Fitting a helical minibinder to an iron chaperone

The site on this iron chaperone from Terrimonas ferruginea posed a mixed chemical problem. Tyrosines, a methionine and a proline lay among flexible arginines and lysines, so a partner had to cover nonpolar surface without stranding charged groups away from water.

The target sequence was: MAFTSIDAYIASCAAEHKEGLEQMRQIIRKAAPGAEEVISYAMPTFRLNDRNLIHFAANKNHIGLYPGPGVIEEFAAETTAYNGSKGSIHFPYDKALPKTLITRMVKAGIRRNEERAAKRAKK

The starting binder, 67 residues with two helices joined by a loop, was: MEELDELEKEIVQQFLKEVEEDLEKMRETGDEDEDLAWFFEEIMAALAYMMEKFKKEENEKKRRKKR

Predicted starting complex, target first:
């Protein structure tokens, strides 16, 4: 049940969902070139500065993005068209991923991650 | 959740194990309000994912009851 890589996770998914999942992975990878790919909380995850940065996952009818509630709140006005929760944003498989929006959310997550890391270093 | 199957039990146990590991990481590297805020944000993300998994089962029950 536990996957050891994002490659293995995506390989286990339904064939019709793999392209969208790989596109999400590539958008995040490009926006966060220093981040490490791992599996955390059973989800494809990118880590930066020894902390989880962002997750994504295959759900039945959508790709879930889990950037943290601070990022979701920051982009609330720009994500009203998407379903989600305080911790998730849902991207239907049958619609193109909004590359620019996702990139901006990842970069906001990186900014928050780097601010925290800088504060840890001053201690 | 009185009767979790074996797969659901493993998912919950792995979730709890990762929570403990994240708490220990915070103790090792710092405990300022910013690290605590990060931890709460991470838990919110993980809970959102778990709720989506259980919502799938409820939605299928709802669909079967529609006429």
């Amino acid at each position: 049940m536990a996957f050891t890589s994002i490659d293995a996770y995506i390989a286990s998914c339904a064939a019709e969902h793999k392209e969208g999942l790989e596109q999400m992975r590539q958008i995040i990878r490009k926006a966060a070139p220093g981040a490490e790919e791992v599996i955390s909380y059973a989800m494809p995850t990118f880590r930066l500065n020894d902390r989880n940065l962002i997750h994504f996952a295959a759900n039945k009818n959508h790709i879930g993005l889990y950037p943290g509630p601070g990022v979701i709140e920051e982009f609330a006005a720009e994500t009203t068209a998407y379903n989600g929760s305080k911790g998730s944003i849902h991207f239907p498989y049958d619609k193109a991923l909004p590359k620019t929006l996702i990139t901006r959310m990842v970069k906001a997550g990186i900014r928050r991650n780097e601010e925290r890391a800088a504060k840890r270093a001053k201690k | 959740m009185e009767e979790l199957d074996e797969l659901e039990k493993e998912i919950v146990q792995q979730f709890l194990k990762e929570v403990e590991e994240d708490l220990e990481k915070m103790r090792e590297t710092g405990d300022e309000d910013e690290d605590l805020a990060w931890f709460f944000e991470e838990i919110m993300a993980a809970l959102a994912y778990m709720m989506e998994k259980f919502k799938k089962e409820e939605n299928e029950k709802k669909r079967r009851k529609k006429r």

All structures and outcomes here were computed, and none was tested experimentally. The starting design had no reliable pose on the target. In each round a script mutated the best binder so far, called the reference.

The first round made Y49F in the binder's second helix, and the prediction was affinity-neutral. The mutation removed a hydroxyl and kept the ring. Neither version settled into a dependable pose, so there were no contacts to interpret, and the starting design remained the reference.

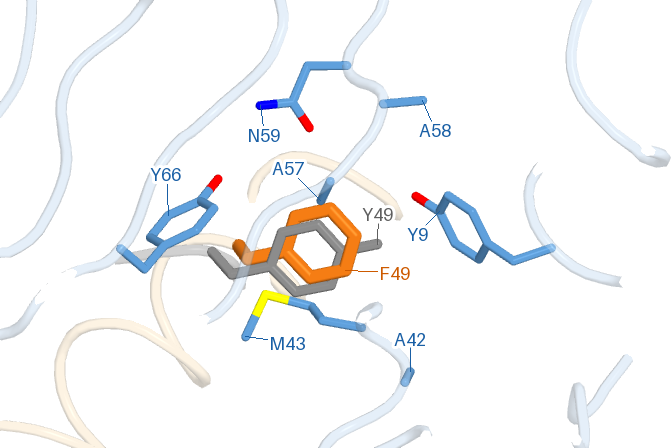
Y49F near target Y9, M43, A57 and Y66, with the old side chain gray, the new one orange and target residues blue. Each close-up shows one of several predicted models, with close polar atoms joined by dashes; some don't hold up in repeat predictions, and the text doesn't count them.

What D35E did, basically, was boost predicted binding. The binder now had a defined pose, in which E35, on the second helix, formed salt bridges with target R51 and R120 and lay against R116. An extra methylene probably let the carboxylate reach these arginines. D35E became the reference.

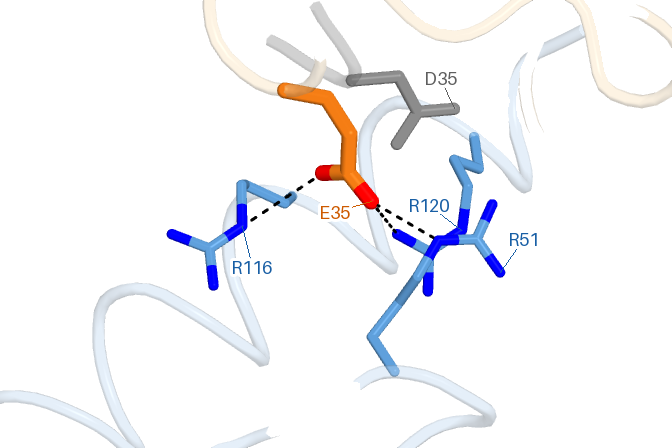
D35E with target R51, R116 and R120.

In the A45S variant, the modelled association was weaker than in the reference. A45, also on the second helix, had rested against target Y66, and with serine the pose became uncertain. A hydroxyl may have been slightly less comfortable against that ring, enough to matter at this stage. Alanine stayed.

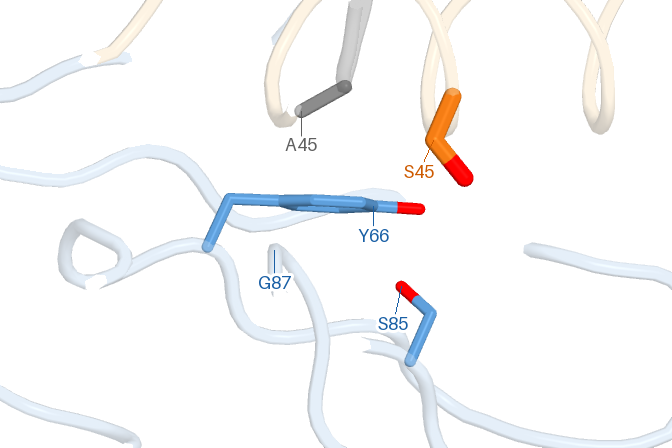
A45S, laid onto the earlier pose, with target Y66, S85 and G87.

Next came G30Q, which lowered predicted binding. The backbone of G30, in the binder's loop, had hydrogen-bonded to target K123, and the variant had no dependable pose. Glycine permits backbone angles that glutamine disfavors, which this turn may have needed. G30 was kept.

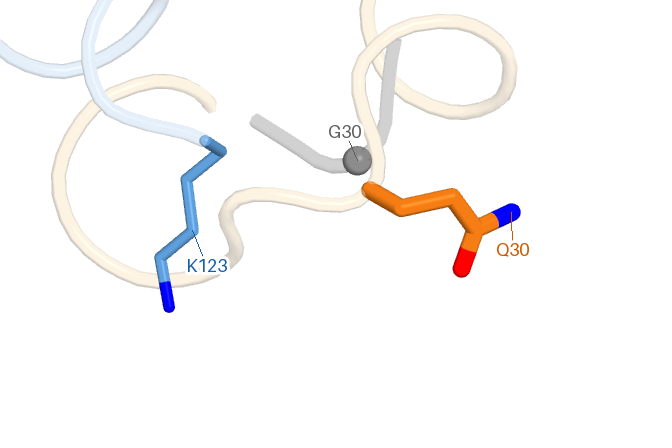
G30Q with target K123.

The following round evaluated K25R+M26W+Y49L, and this binder was predicted to bind more weakly than the reference. On the first helix, K25 had paired with target D50 despite the nearby positive charges of R47 and R51, while M26 had no consistent contact. Binder Y49 had hydrogen-bonded to target Y9 and leaned on M43 and A57. The pose was no longer reliable, no single mutation could be blamed, and all three were dropped.

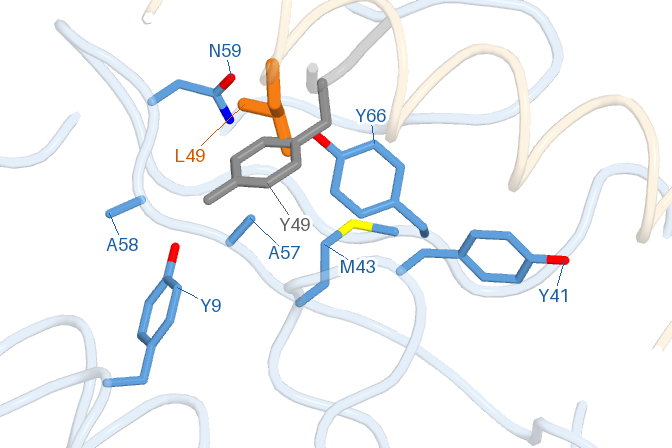
Y49L with target Y9, M43, A57 and Y66.

As for Y49N, predicted binding improved. Asparagine gave up the tyrosine's hydrogen bond to target Y9 and only grazed M43, A57 and N59. Elsewhere, binder E34 gained salt bridges with target R112 and R116, binder W38 traded target R116 for H55, and binder V19 slipped off target Y41. The smaller polar side chain may have let the helix reseat, since its own contacts did not explain the gain. Y49N was carried forward.

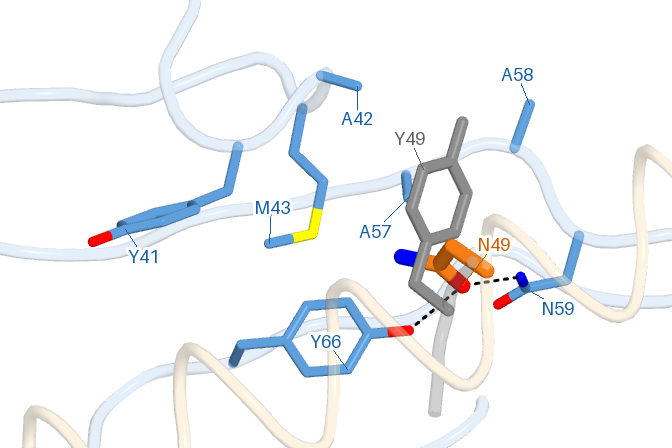
Y49N with target M43, A57, N59 and Y66.

V19F, on the first helix, came out as affinity-reducing in the prediction. Like valine, phenylalanine merely brushed target Y41, so the added bulk bought no packing. Meanwhile binder E34 lost both salt bridges and W38 left target H55, suggesting that the ring had shifted the pose. Valine stayed.

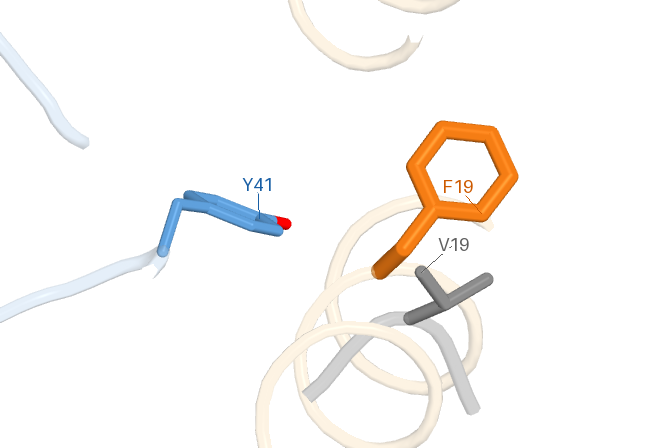
V19F with target Y41.

What W38D did was boost predicted binding by a large margin. The tryptophan, on the second helix, had spread across target H55, Y66, P67, G68 and P69. Aspartate kept the P69 contact and formed a salt bridge with R116. Binder E41 also paired with target K86, and binder V19 returned to target Y41, although a few contacts went, including binder E34 with target R112. Charge pairing and a better-seated helix apparently outweighed the indole's broad coverage. This became the reference.

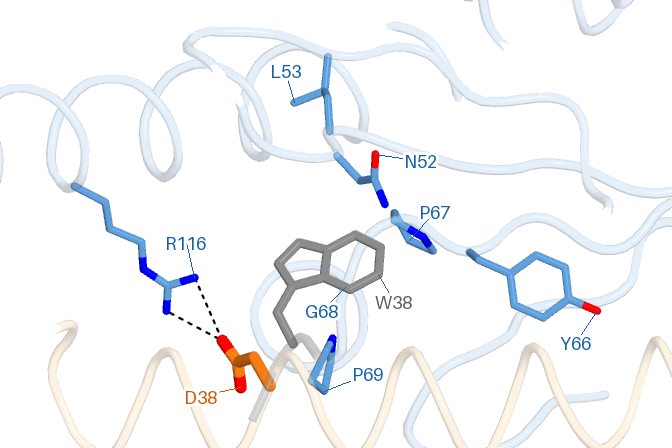
W38D with target Y66, P67, G68, P69 and R116.

In the E35R variant, computed binding was far weaker than in the reference. The glutamate's salt bridges to target R51 and R120 disappeared, and the arginine brought its positive charge up against R116. Binder D31 picked up target R120, but that evidently could not compensate. Together with D35E, this suggested that both charge and reach mattered here. E35 was retained.

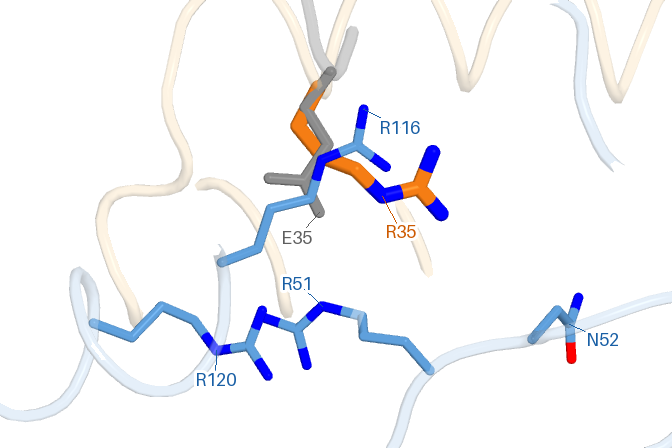
E35R with target R51, R116 and R120.

Then F15E+E18V+F39I lowered predicted binding sharply, leaving no trustworthy pose. On the first helix, F15 and E18 had both packed against target Y41, and E18 had also hydrogen-bonded to it, including to its backbone. F39, on the second helix, had only skimmed it. Disrupting the surroundings of that tyrosine was the likely cost, though the individual mutations could not be separated. All were discarded.

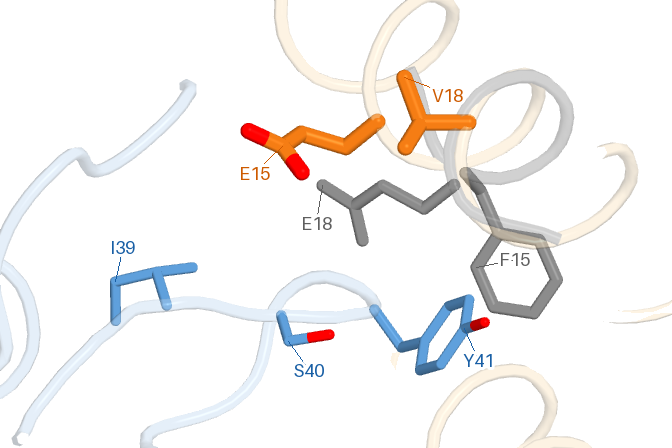
E18V and F15E, laid onto the earlier pose, with target I39, S40 and Y41.

A45S was evaluated again on the current reference, and this binder was predicted to bind about as strongly. Serine kept the contact with target Y66, although binder E41 lost its salt bridge to target K86. The interface may by then have been secure enough to absorb a change that had earlier unsettled it. The reference stood.

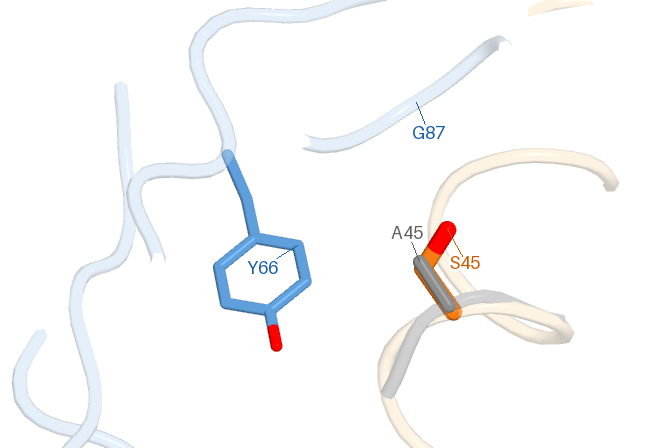
A45S with target Y66 and G87.

With I43S, predicted binding suffered badly. Binder I43, on the second helix, had packed against target Y41, and with serine the model could no longer place the binder with confidence. A short polar side chain presumably could not supply the nonpolar surface that the ring needed. Isoleucine stayed.

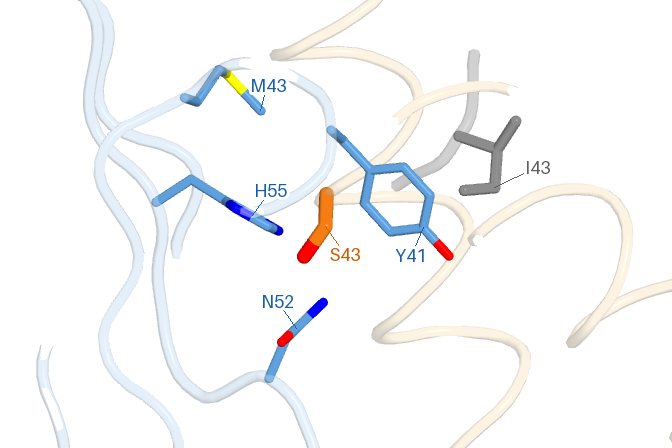
I43S, laid onto the earlier pose, with target Y41, M43, N52 and H55.

The prediction for T29Q, at the end of the first helix, was affinity-neutral. Glutamine reproduced threonine's hydrogen bond to target R51 and its packing against R120. Either polar side chain seemed able to do the job, and threonine was kept.

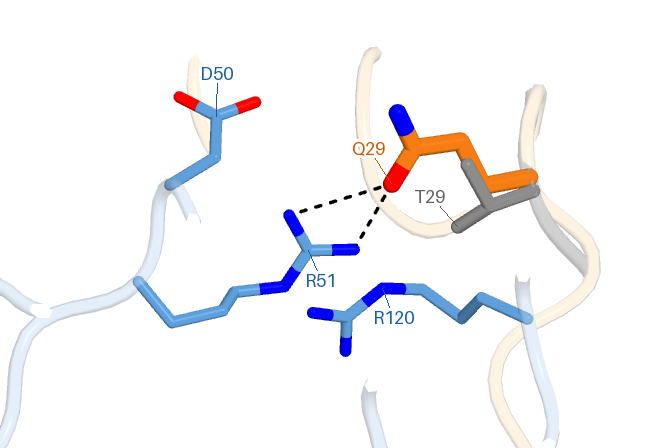
T29Q with target D50, R51 and R120.

What E41D did was leave predicted binding much as it was. From the second helix, the shorter acid still touched target P69 and formed the salt bridge with K86, while binder K25 lost its packing against target R51. The lysine's flexibility may have made up the difference in length. The reference kept E41.

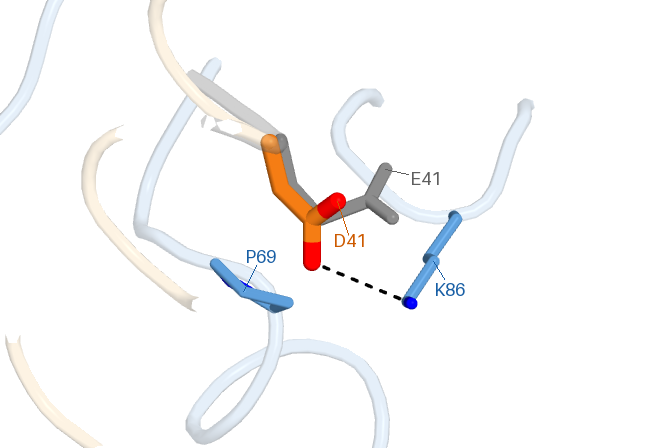
E41D with target P69 and K86.

In the D31S variant, the modelled association was about as strong as in the reference. This loop residue exchanged a salt bridge with target R51 for a hydrogen bond to it. Binder K25 came off target R51, and binder G30 lost its backbone bond to target K123. Neither that bond nor the charge at 31 appeared essential, but D31 stayed.

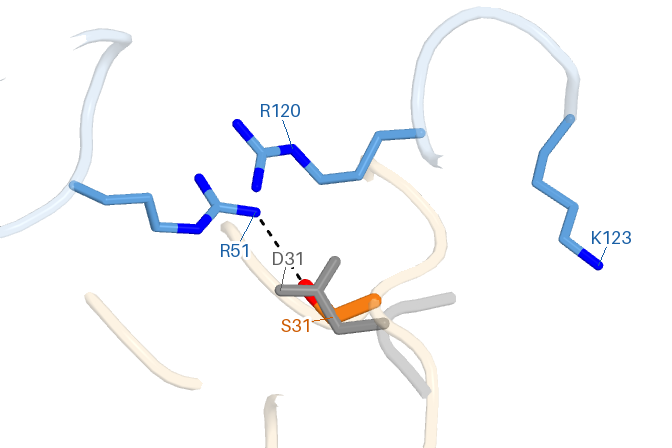
D31S with target R51, R120 and K123.

The combination L7K+E34L+I43V lowered predicted binding. On the first helix, lysine loosened the contact that L7 had made with target M1. Binder position 34 hardly touched target R116 in either form, and valine at 43 fell back from target Y41. Binder E42 gained contact with that tyrosine, but binder K25 and D31 lost contacts with target R51. Poorer packing at 43 would agree with I43S, though it was not isolated here. None was adopted.

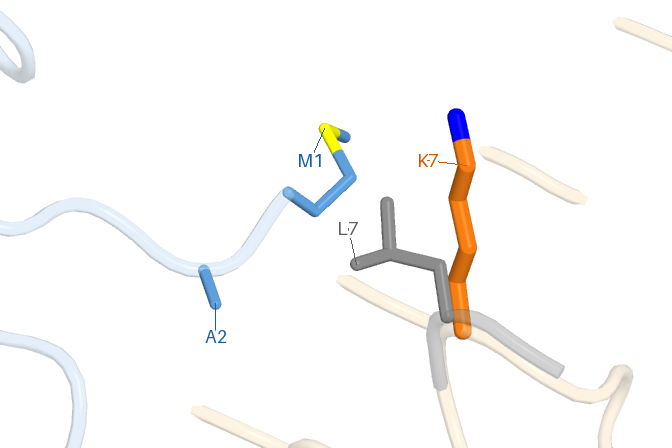
L7K with target M1 and A2.

Next to be evaluated was A37E+F40R+K56D, and this binder was predicted to bind more strongly than the reference. All three lay on the second helix. Positions 37 and 40 had no lasting target contact before or after, and D56 came only into glancing contact with target K60. The contacts did not explain the gain. A more negative binder might have suited this basic surface, but no single mutation could be credited. All three were carried forward.

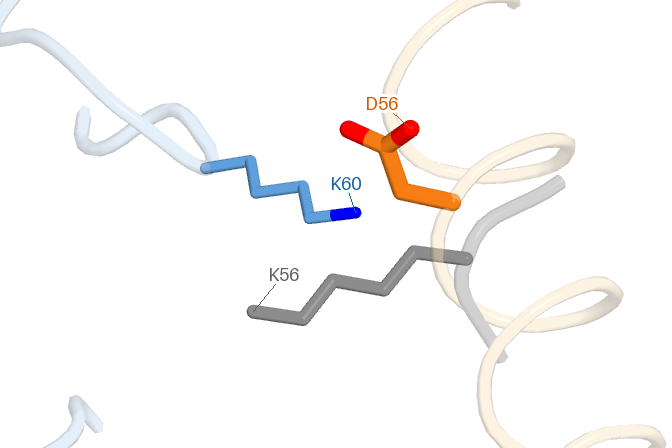
K56D with target K60.

When it came to A46G, predicted binding suffered. Alanine, on the second helix, had packed against target Y41, whereas glycine scarcely reached Y41 or M43. Binder I43 also left that tyrosine, binder A45 left target G87, and binder E35 lost its bridge to target R51. New contacts, including binder E34 with target R112, did not make up for this. Losing the methyl probably both opened a gap and loosened the helix. Alanine stayed.

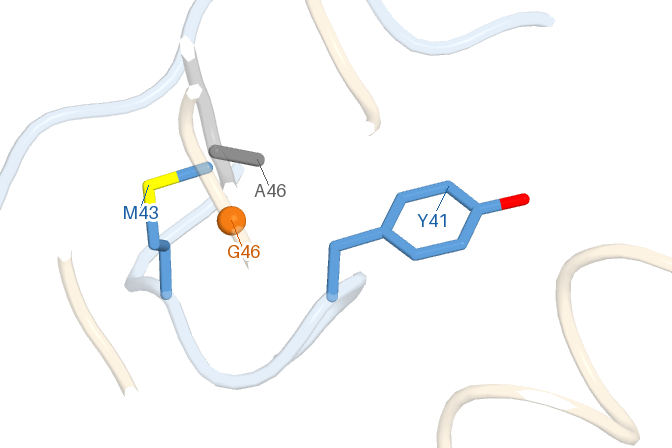
A46G with target Y41 and M43.

D31E was affinity-neutral in the prediction. The longer loop acid bridged target R120 as well as R51, but binder E35 gave up both and paired with target R116 instead. The acids seemed largely to have redistributed the same arginines between them, and the reference was unchanged.

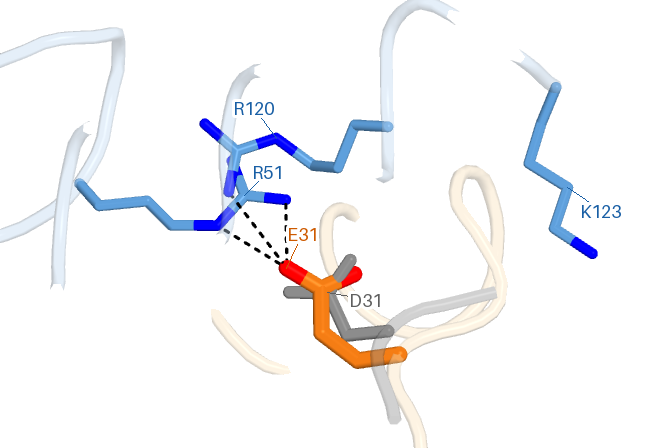
D31E with target R51, R120 and K123.

The best design overall carried D35E+A37E+W38D+F40R+Y49N+K56D. It had a confidently modelled interface and was predicted to bind far better than the start.

Its sequence was: MEELDELEKEIVQQFLKEVEEDLEKMRETGDEDEELEDFREEIMAALANMMEKFKDEENEKKRRKKR

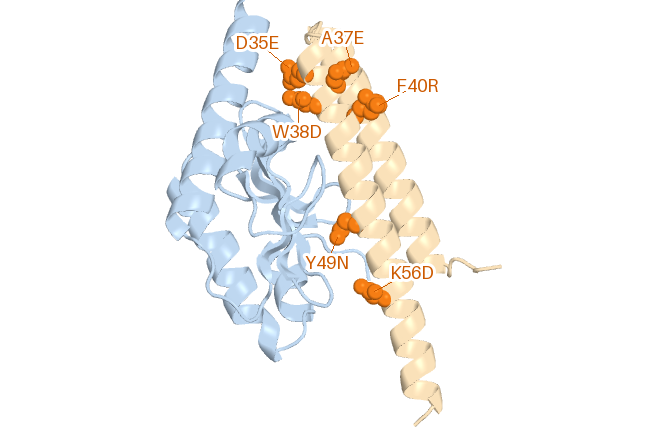
The final complex, with the target pale blue, the binder pale orange and side chains that differ from the start as orange spheres.

The predictions favored, first, acids facing the target's basic residues: binder E35 for R51 and R120, D38 for R116, and either acid at binder 41 for K86. Binder positions 29 and 31 accepted other polar side chains that still engaged target R51, while the loop preferred glycine at 30.

They also favored close packing around target Y41, supplied by binder F15, V19, I43 and A46, with hydrogen bonds from E18 and D22. Beside target Y66, a small residue suited binder position 45, and asparagine suited 49, where it hydrogen-bonded to target N59 and Y66 in the final model. The computed results argued against a positive charge at binder 35, bulky rings at 19, 38 and 49, and trimming away the nonpolar side chains at 43 and 46.